Client: The target is a bacterial DUF111 family protein.

Target sequence: MEKEARIILAQVDHVSGEILGFAIERMMELGAHNVQLIPAITKKNRPGNIILIDTDDGHEEEIANFLARELRISGYHRIQTSHVFQKVTFVEKTIHLSLNGKSKSLLCRFKIIGDPSAPLSIDVEHDFLVEVQKIASDISGACVSLEVLRNRIESSFNSSCDEMTVEI

Starting minibinder: GVPERRAEVKLKAPNGDDDELYDIASKVARKEAAEKLGVDIDEFNKNISNVYVDIDNYPDSVTFDATFTYDGDIVIVTVENDYSGARR

Predicted starting complex, target first:
């Protein structure tokens, strides 16, 4: 899937970090889709930043005026391009955590990139894994690493089932 | 028979990454689903057995089609986040 996108690329090497932080917030308020600062070394080995601003036709003029007024940037590159992205599906399913003959049921959120029946990737939130780690510790007294838990839970995903059982 | 209930909700939240948009849309969709079922939101969240949310991206909006299963009942909530006003 893709949609049209426009990027403003500007350089700044004469503005304080305080002003740069303000600029990010302000440009987001002016309608930029995203604003990123990339540290760079410019000619003559001067530290500076590249500013990448995701925007559109409707907001470019106001952002350009801001760049000129507040950052004293008179020119920038306009890059007309496209944003390419994958289908994303969020699926929450009940998982039954099994450990030492005990079971606990939780609703687990899976972020799936691609078709849920043939996913490109499956991801479970960090905070959920921390909760599972605490549950496992409370049952067994042992600490299972978050990476092991992530692997066990993410590999358990089955798009055809409403519930899964995961031995932890 | 399980009655199927449907609702639509419109938002004007800023664009964000998938996780941020999901959190906003899911919160709104759950509130609307609980209302359609006539149940308290805390009871709804405690007793849902399955959530399936498709995300569809458009030039000026994103749509979330959320399907909830609550105690055998199915509620479908479509949440449309229109950020065109912030970009025009």
């Amino acid at each position: 899937m893709e949609k049209e996108a426009r990027i403003i690329l500007a350089q700044v090497d004469h503005v304080s970090g305080e002003i740069l932080g303000f600029a990010i917030e302000r440009m987001m308020e002016l309608g930029a889709h995203n604003v990123q600062l990339i540290p760079a070394i410019t000619k003559k080995n001067r530290p500076g930043n590249i500013i990448l601003i995701d925007t559109d036709d409707g907001h470019e003029e106001e952002i350009a005026n801001f760049l000129a007024r507040e950052l004293r940037i008179s020119g920038y590159h306009r890059i007309q391009t496209s944003h390419v992205f994958q289908k994303v599906t969020f699926v929450e399913k009940t998982i039954h955590l099994s450990l030492n003959g005990k079971s606990k049921s939780l609703l687990c959120r899976f972020k799936i990139i691609g078709d849920p029946s043939a996913p490109l990737s499956i991801d479970v939130e960090h905070d959920f894994l921390v909760e599972v780690q605490k549950i496992a510790s409370d049952i067994s007294g042992a600490c299972v690493s978050l990476e092991v838990l992530r692997n066990r839970i993410e590999s358990s995903f089955n798009s055809s089932c409403d519930e899964m059982t995961v031995e932890i | 028979g399980v009655p199927e209930r449907r609702a639509e909700v419109k938002l004007k939240a800023p664009n964000g990454d998938d996780d941020e948009l999901y959190d906003i849309a899911s919160k709104v969709a759950r509130k609307e689903a609980a209302e359609k079922l006539g149940v308290d939101i805390d009871e709804f969240n405690k007793n849902i057995s399955n959530v399936y949310v498709d995300i569809d991206n458009y030039p000026d909006s994103v749509t979330f089609d959320a399907t909830f299963t609550y105690d055998g009942d199915i509620v479908i909530v479509t949440v449309e986040n229109d950020y065109s006003g912030a970009r025009r």

Consultant: All structures and binding outcomes here are computer predictions, not measurements.

Client: What happens with isoleucine in place of the binder's Val51 and aspartate in place of Asn57?

Consultant: Computed binding is about level, so the starting design remains the parent, the one we build on. Val51 pairs backbones with target Glu92, and Asn57 rests against target Phe85. The new design cannot be placed reliably, so its contacts are unknown.

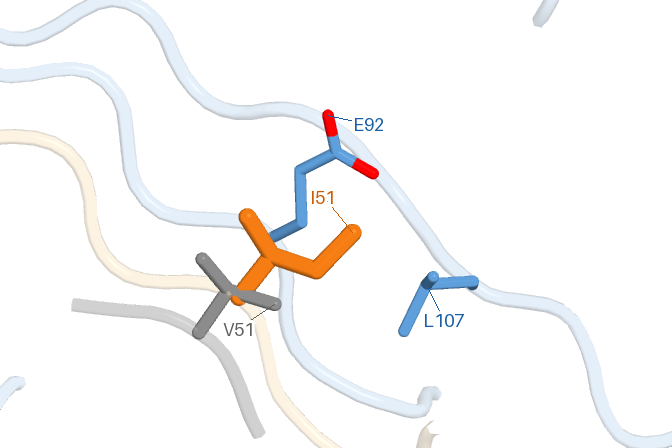
Isoleucine in place of Val51, with the old side chain gray, the new one orange, and target Glu92 and Leu107 blue. These views use one predicted model apiece and draw its polar contacts as dashes; only those that persist from model to model count as bonds in the text.

Client: And phenylalanine in place of Tyr22, with leucine in place of Asn50?

Consultant: That scores below the parent. Tyr22, on the binder's first helix, lies against target Phe90 and Arg109 and hydrogen-bonds to target Glu92, while Asn50 only grazes the target. Losing the hydroxyl may matter, but the new pose is uncertain.

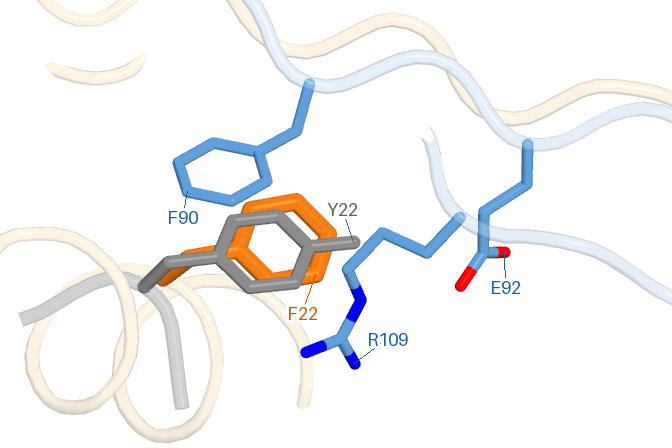
Phenylalanine in place of Tyr22, with target Phe90, Glu92 and Arg109.

Client: What about valine in place of Asn50 and tyrosine in place of Asp56?

Consultant: Computed binding goes up, making this the parent. Val50 settles against target Asp162, whereas Tyr56 gives up a salt bridge to target Lys87 and finds no steady partner. Both new residues suit a strand like the binder's second, where they sit, but the contacts alone don't explain the gain.

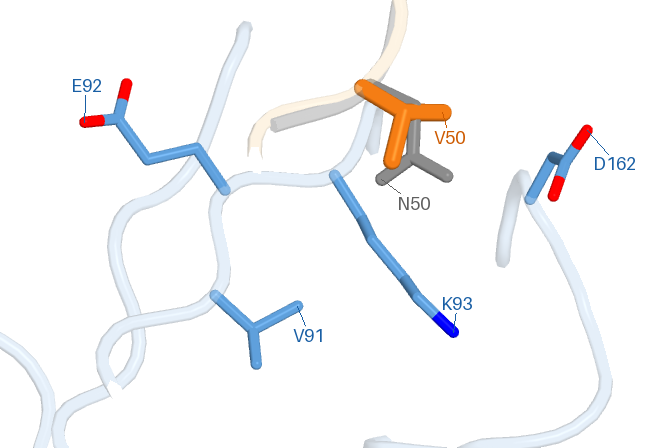
Valine in place of Asn50, with target Val91, Glu92, Lys93 and Asp162.

Client: Glutamine in place of Asp18 and alanine in place of Ser49?

Consultant: The design comes out behind in the prediction. Asp18 only brushes target Val88 and Phe90, and Ser49 skims the area around target Thr94. With no dependable new pose, the cause is unclear.

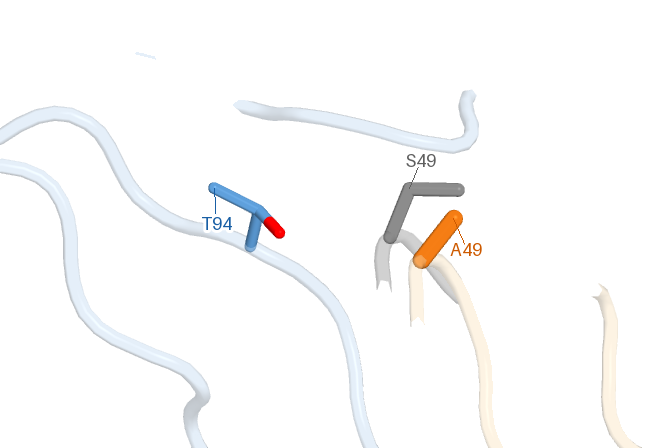
Alanine in place of Ser49, with target Thr94.

Client: How about tyrosine in place of Asp19 and leucine in place of Asp54?

Consultant: The pair is predicted to stabilize the complex, and both are kept. The aspartates formed salt bridges with target Lys111 and Lys87, respectively. Tyr19 now lies against target Phe90, Lys111 and Glu125 and hydrogen-bonds to target Asp123. The pose shifts, with Leu54 pairing backbones with target Val88 and covering it and Phe90. Burying this nonpolar patch plausibly outweighs the lost charge pairs.

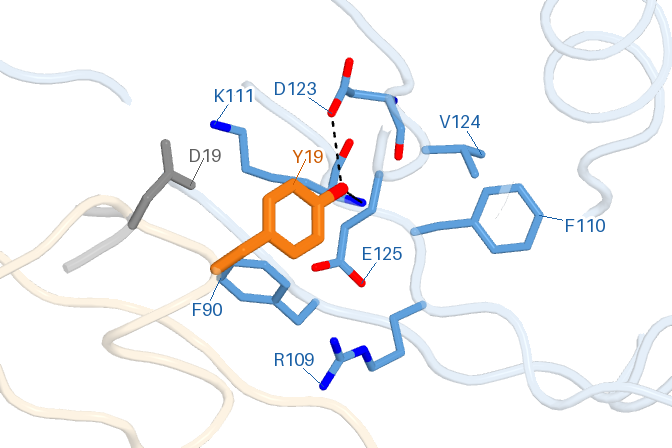
Tyrosine in place of Asp19, with target Phe90, Lys111, Asp123 and Glu125.

Client: Methionine in place of Tyr22 and glutamate in place of Arg30?

Consultant: Computed binding goes down sharply. Methionine still touches target Phe90 and Arg109, but target Glu92 loses both its hydrogen bond from Tyr22 and its salt bridge with Arg30. That carboxylate probably needs its polar partners.

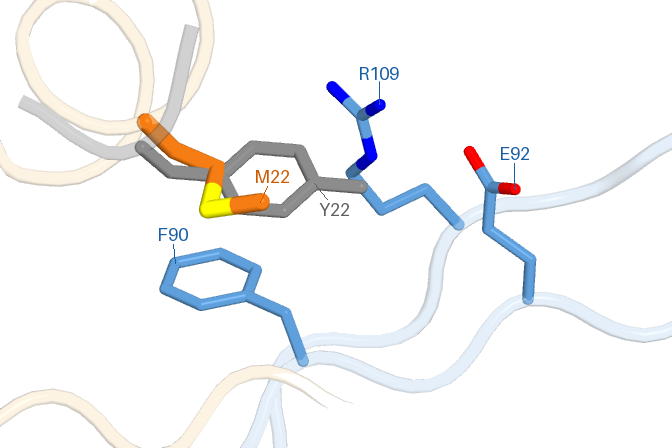
Methionine in place of Tyr22, with target Phe90, Glu92 and Arg109.

Client: Serine in place of Tyr19 and glutamate in place of Leu54?

Consultant: This scores far below the parent. No trustworthy pose emerges, but serine seems too short to match the ring's contacts, and glutamate would bring charge to target Val88 and Phe90.

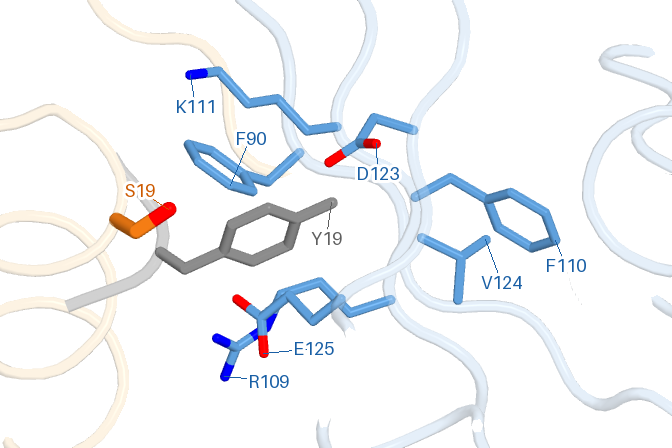
Serine in place of Tyr19, with target Phe90, Lys111, Asp123 and Glu125.

Client: What of glutamate in place of Asp18 and asparagine in place of Tyr58?

Consultant: Computed binding goes down. Glu18 preserves the salt bridge that Asp18 now makes with target Lys111. In the binder's loop, Asn58 still reaches target Lys3 but loses target Ala5 and His83, and neighboring Pro59 leaves target His33. Thinner loop packing may be the cost.

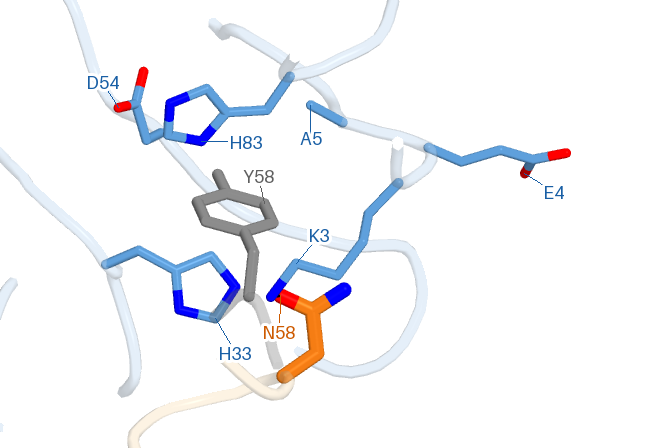
Asparagine in place of Tyr58, with target Lys3, Ala5, His33 and His83.

Client: Phenylalanine in place of Tyr22, now with isoleucine in place of Tyr56?

Consultant: It comes out far behind in the prediction. Phenylalanine cannot hydrogen-bond to target Glu92, and isoleucine removes a ring that now rests on target Phe85. Either could matter, and the pose is too uncertain to tell.

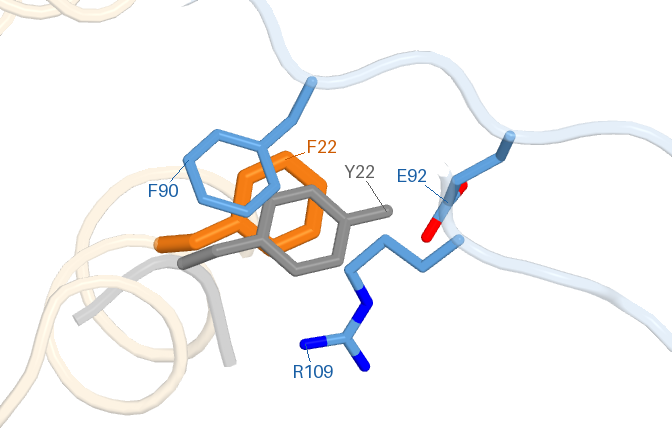
Phenylalanine in place of Tyr22, with target Phe90, Glu92 and Arg109.

Client: Tryptophan in place of Val51 and alanine in place of Tyr52?

Consultant: This scores above the parent and takes over from it. Where valine hardly reached the target, Trp51 spreads across target Thr89, Val91, Pro116 and Ser159. Ala52 gives up packing against target Phe90 but retains the backbone hydrogen bond to it. The broad indole plausibly more than repays the lost ring.

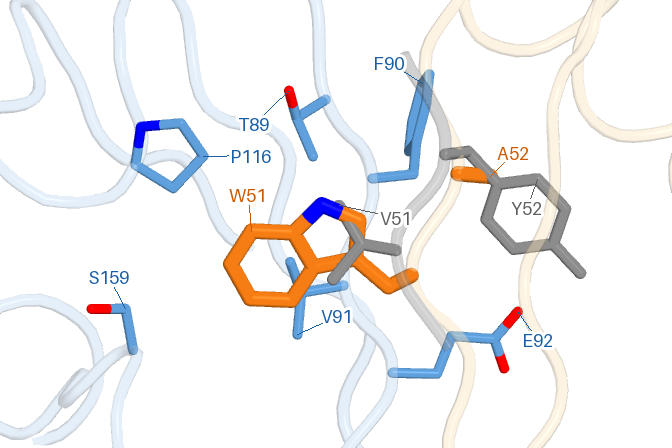
Tryptophan in place of Val51 and alanine in place of Tyr52, with target Thr89, Phe90, Val91, Pro116 and Ser159.

Client: Glutamine in place of Asp18 and methionine in place of Leu54?

Consultant: Computed binding goes up, and both carry forward. Gln18 trades the salt bridge with target Lys111 for a hydrogen bond, and Met54 holds target Val88. Both positions release target Phe90, which the binder's Phe64 now touches, while Tyr22 gains packing against target Glu92. Gln18 also appeared in a design that scored lower, so its partner replacement or the pose may matter.

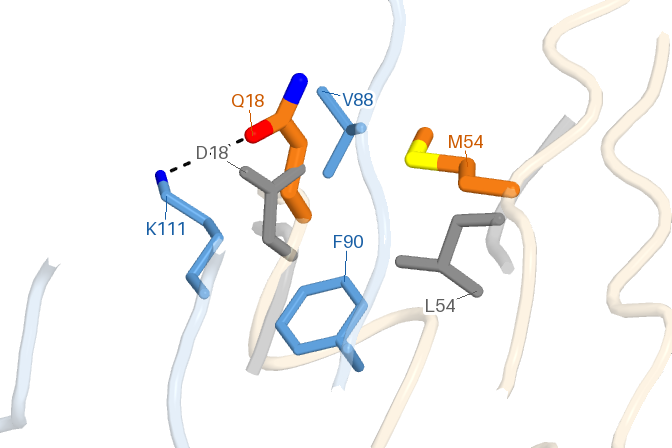
Glutamine in place of Asp18 and methionine in place of Leu54, with target Val88, Phe90 and Lys111.

Client: Phenylalanine in place of Met54 and tryptophan in place of Tyr58?

Consultant: They are predicted to destabilize the complex greatly. The pose shifts: Phe54 pairs backbones with target Phe90 instead of Val88, and Trp51 leaves target Thr89 and Pro116. Trp58 has just a backbone hydrogen bond to target Lys3. The bigger rings may not fit the parent's strand alignment.

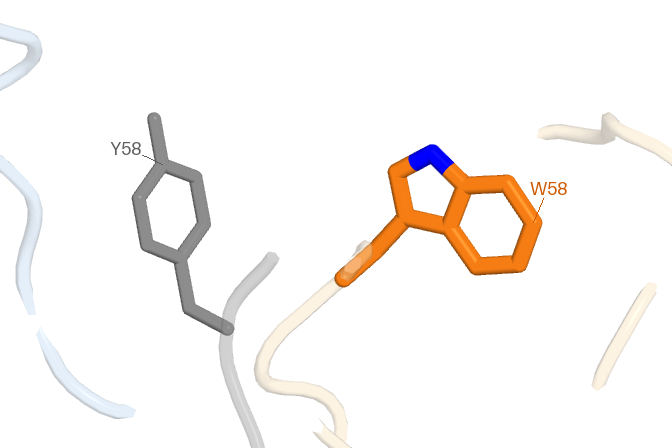
Tryptophan in place of Tyr58, with the old binder laid onto the new pose and no target residue near enough to draw.

Client: Alanine in place of Tyr22 and isoleucine in place of Val50?

Consultant: Computed binding drops steeply. Ala22 touches target Phe90 but no longer Glu92 or Arg109. Ile50 reaches target Leu107 yet loses the backbone hydrogen bond to target Glu92, again suggesting that bonds to this glutamate matter.

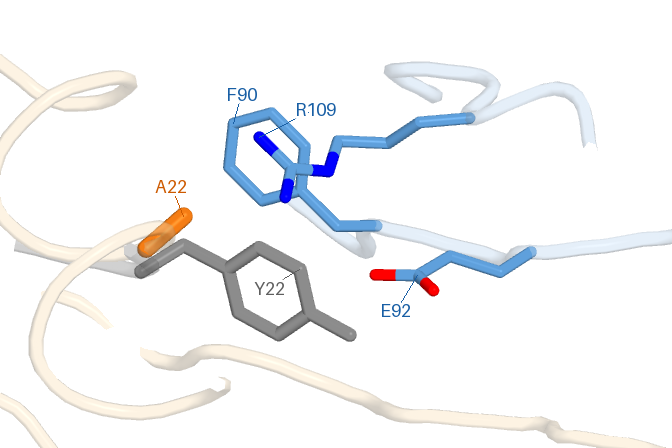
Alanine in place of Tyr22, with target Phe90, Glu92 and Arg109.

Client: Glutamate in place of Gln18 and isoleucine in place of Val53?

Consultant: The design scores far below the parent. Glu18 turns the hydrogen bond with target Lys111 into a salt bridge, position 53 stays peripheral, and Met54 moves its packing from target Val88 to Phe90. These changes don't explain so large a drop.

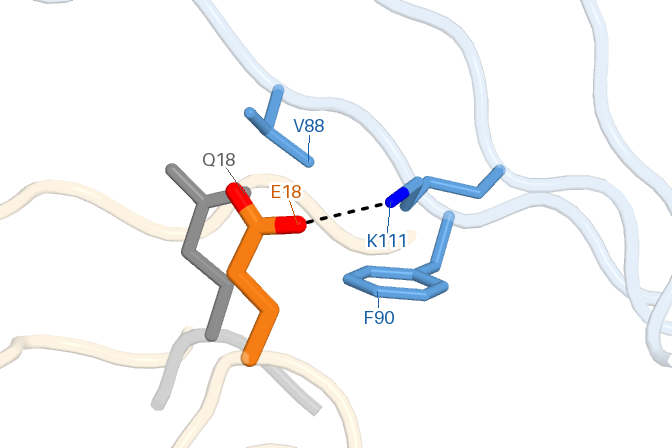
Glutamate in place of Gln18, with target Val88, Phe90 and Lys111.

Client: Valine in place of Ala52 and tyrosine in place of Val53?

Consultant: That comes out behind in the prediction. Val52 keeps the backbone bond to target Phe90, and Tyr53 adds packing against target Lys87, so the contacts offer no clear reason.

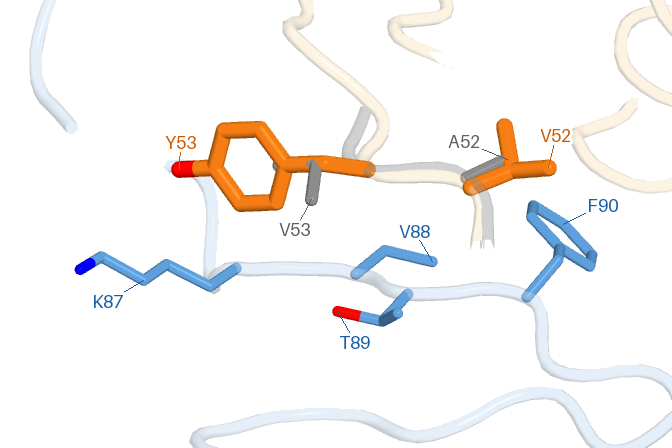
Valine in place of Ala52 and tyrosine in place of Val53, with target Lys87 through Phe90.

Client: Leucine in place of both Gln18 and Tyr56?

Consultant: Computed binding goes down a long way. Leu18 meets target Phe90 but cannot hydrogen-bond to target Lys111. Leu56 leaves target His83 and Phe85 to pair backbones with target Val88. The strand appears to slip, pulling Trp51 off target Thr89 and Pro116.

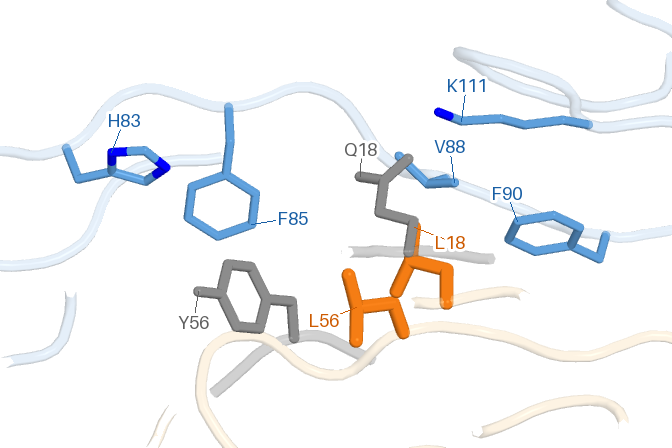
Leucine in place of Gln18 and Tyr56, with target His83, Phe85, Val88, Phe90 and Lys111.

Client: Asparagine in place of Tyr19 and aspartate in place of Met54?

Consultant: This is predicted to destabilize the complex severely. The pose is unresolved, but small polar side chains presumably cover target Phe90 and Val88 less well than tyrosine and methionine do.

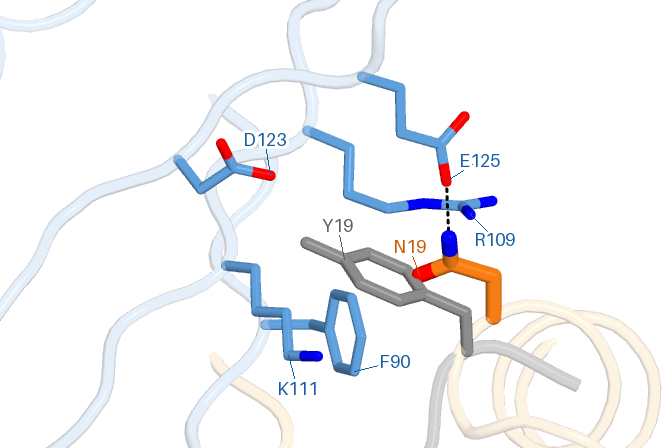
Asparagine in place of Tyr19, with target Phe90, Lys111, Asp123 and Glu125.

Client: Tryptophan in place of Asp23 and lysine in place of the binder's Arg88?

Consultant: It scores far below the parent. Trp23 contacts target Arg109 and Glu125 but forfeits the salt bridge to that arginine, which now has the binder's positive Arg30 nearby. Lys88 merely grazes target Glu29, so the upset charge balance seems the likelier cause.

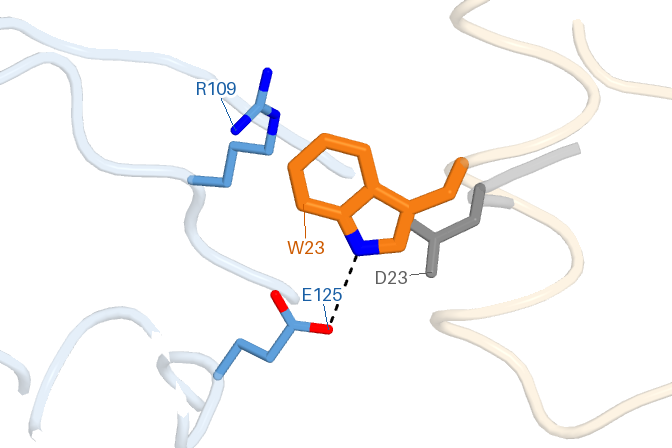
Tryptophan in place of Asp23, with target Arg109 and Glu125.

Client: Which design is best overall?

Consultant: The one carrying Gln18, Tyr19, Val50, Trp51, Ala52, Met54 and Tyr56. Its computed binding is far above the start's, and its interface is confidently modelled.

Final sequence: GVPERRAEVKLKAPNGDQYELYDIASKVARKEAAEKLGVDIDEFNKNISVWAVMIYNYPDSVTFDATFTYDGDIVIVTVENDYSGARR

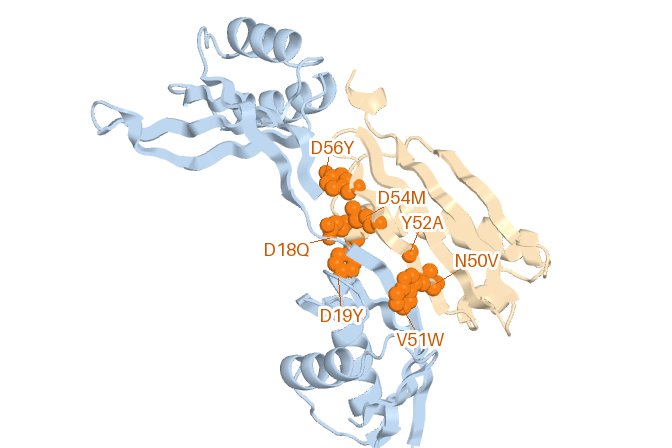
The whole final complex, with the target pale blue, the binder pale orange and side chains that differ from the start as orange spheres.

Client: So what does this target want from a binder?

Consultant: The predictions favor a strand whose positions 50, 52 and 54 pair backbones with target Glu92, Phe90 and Val88. Along it they prefer valine at 50, a broad ring at 51, small residues at 52 and 53, and methionine or leucine at 54, followed by tyrosines at 56 and 58. On the helix, they favor neutral glutamine at 18, tyrosines at 19 and 22 for both packing and hydrogen bonds, Asp23 facing target Arg109, and Arg30 facing target Glu92.

They disfavor shrinking those tyrosines, removing the hydroxyl at 22, putting an acid or a ring at 54 or glutamate at 18, and breaking either of those two salt bridges. The replacements come in pairs, so each single-position preference remains an inference.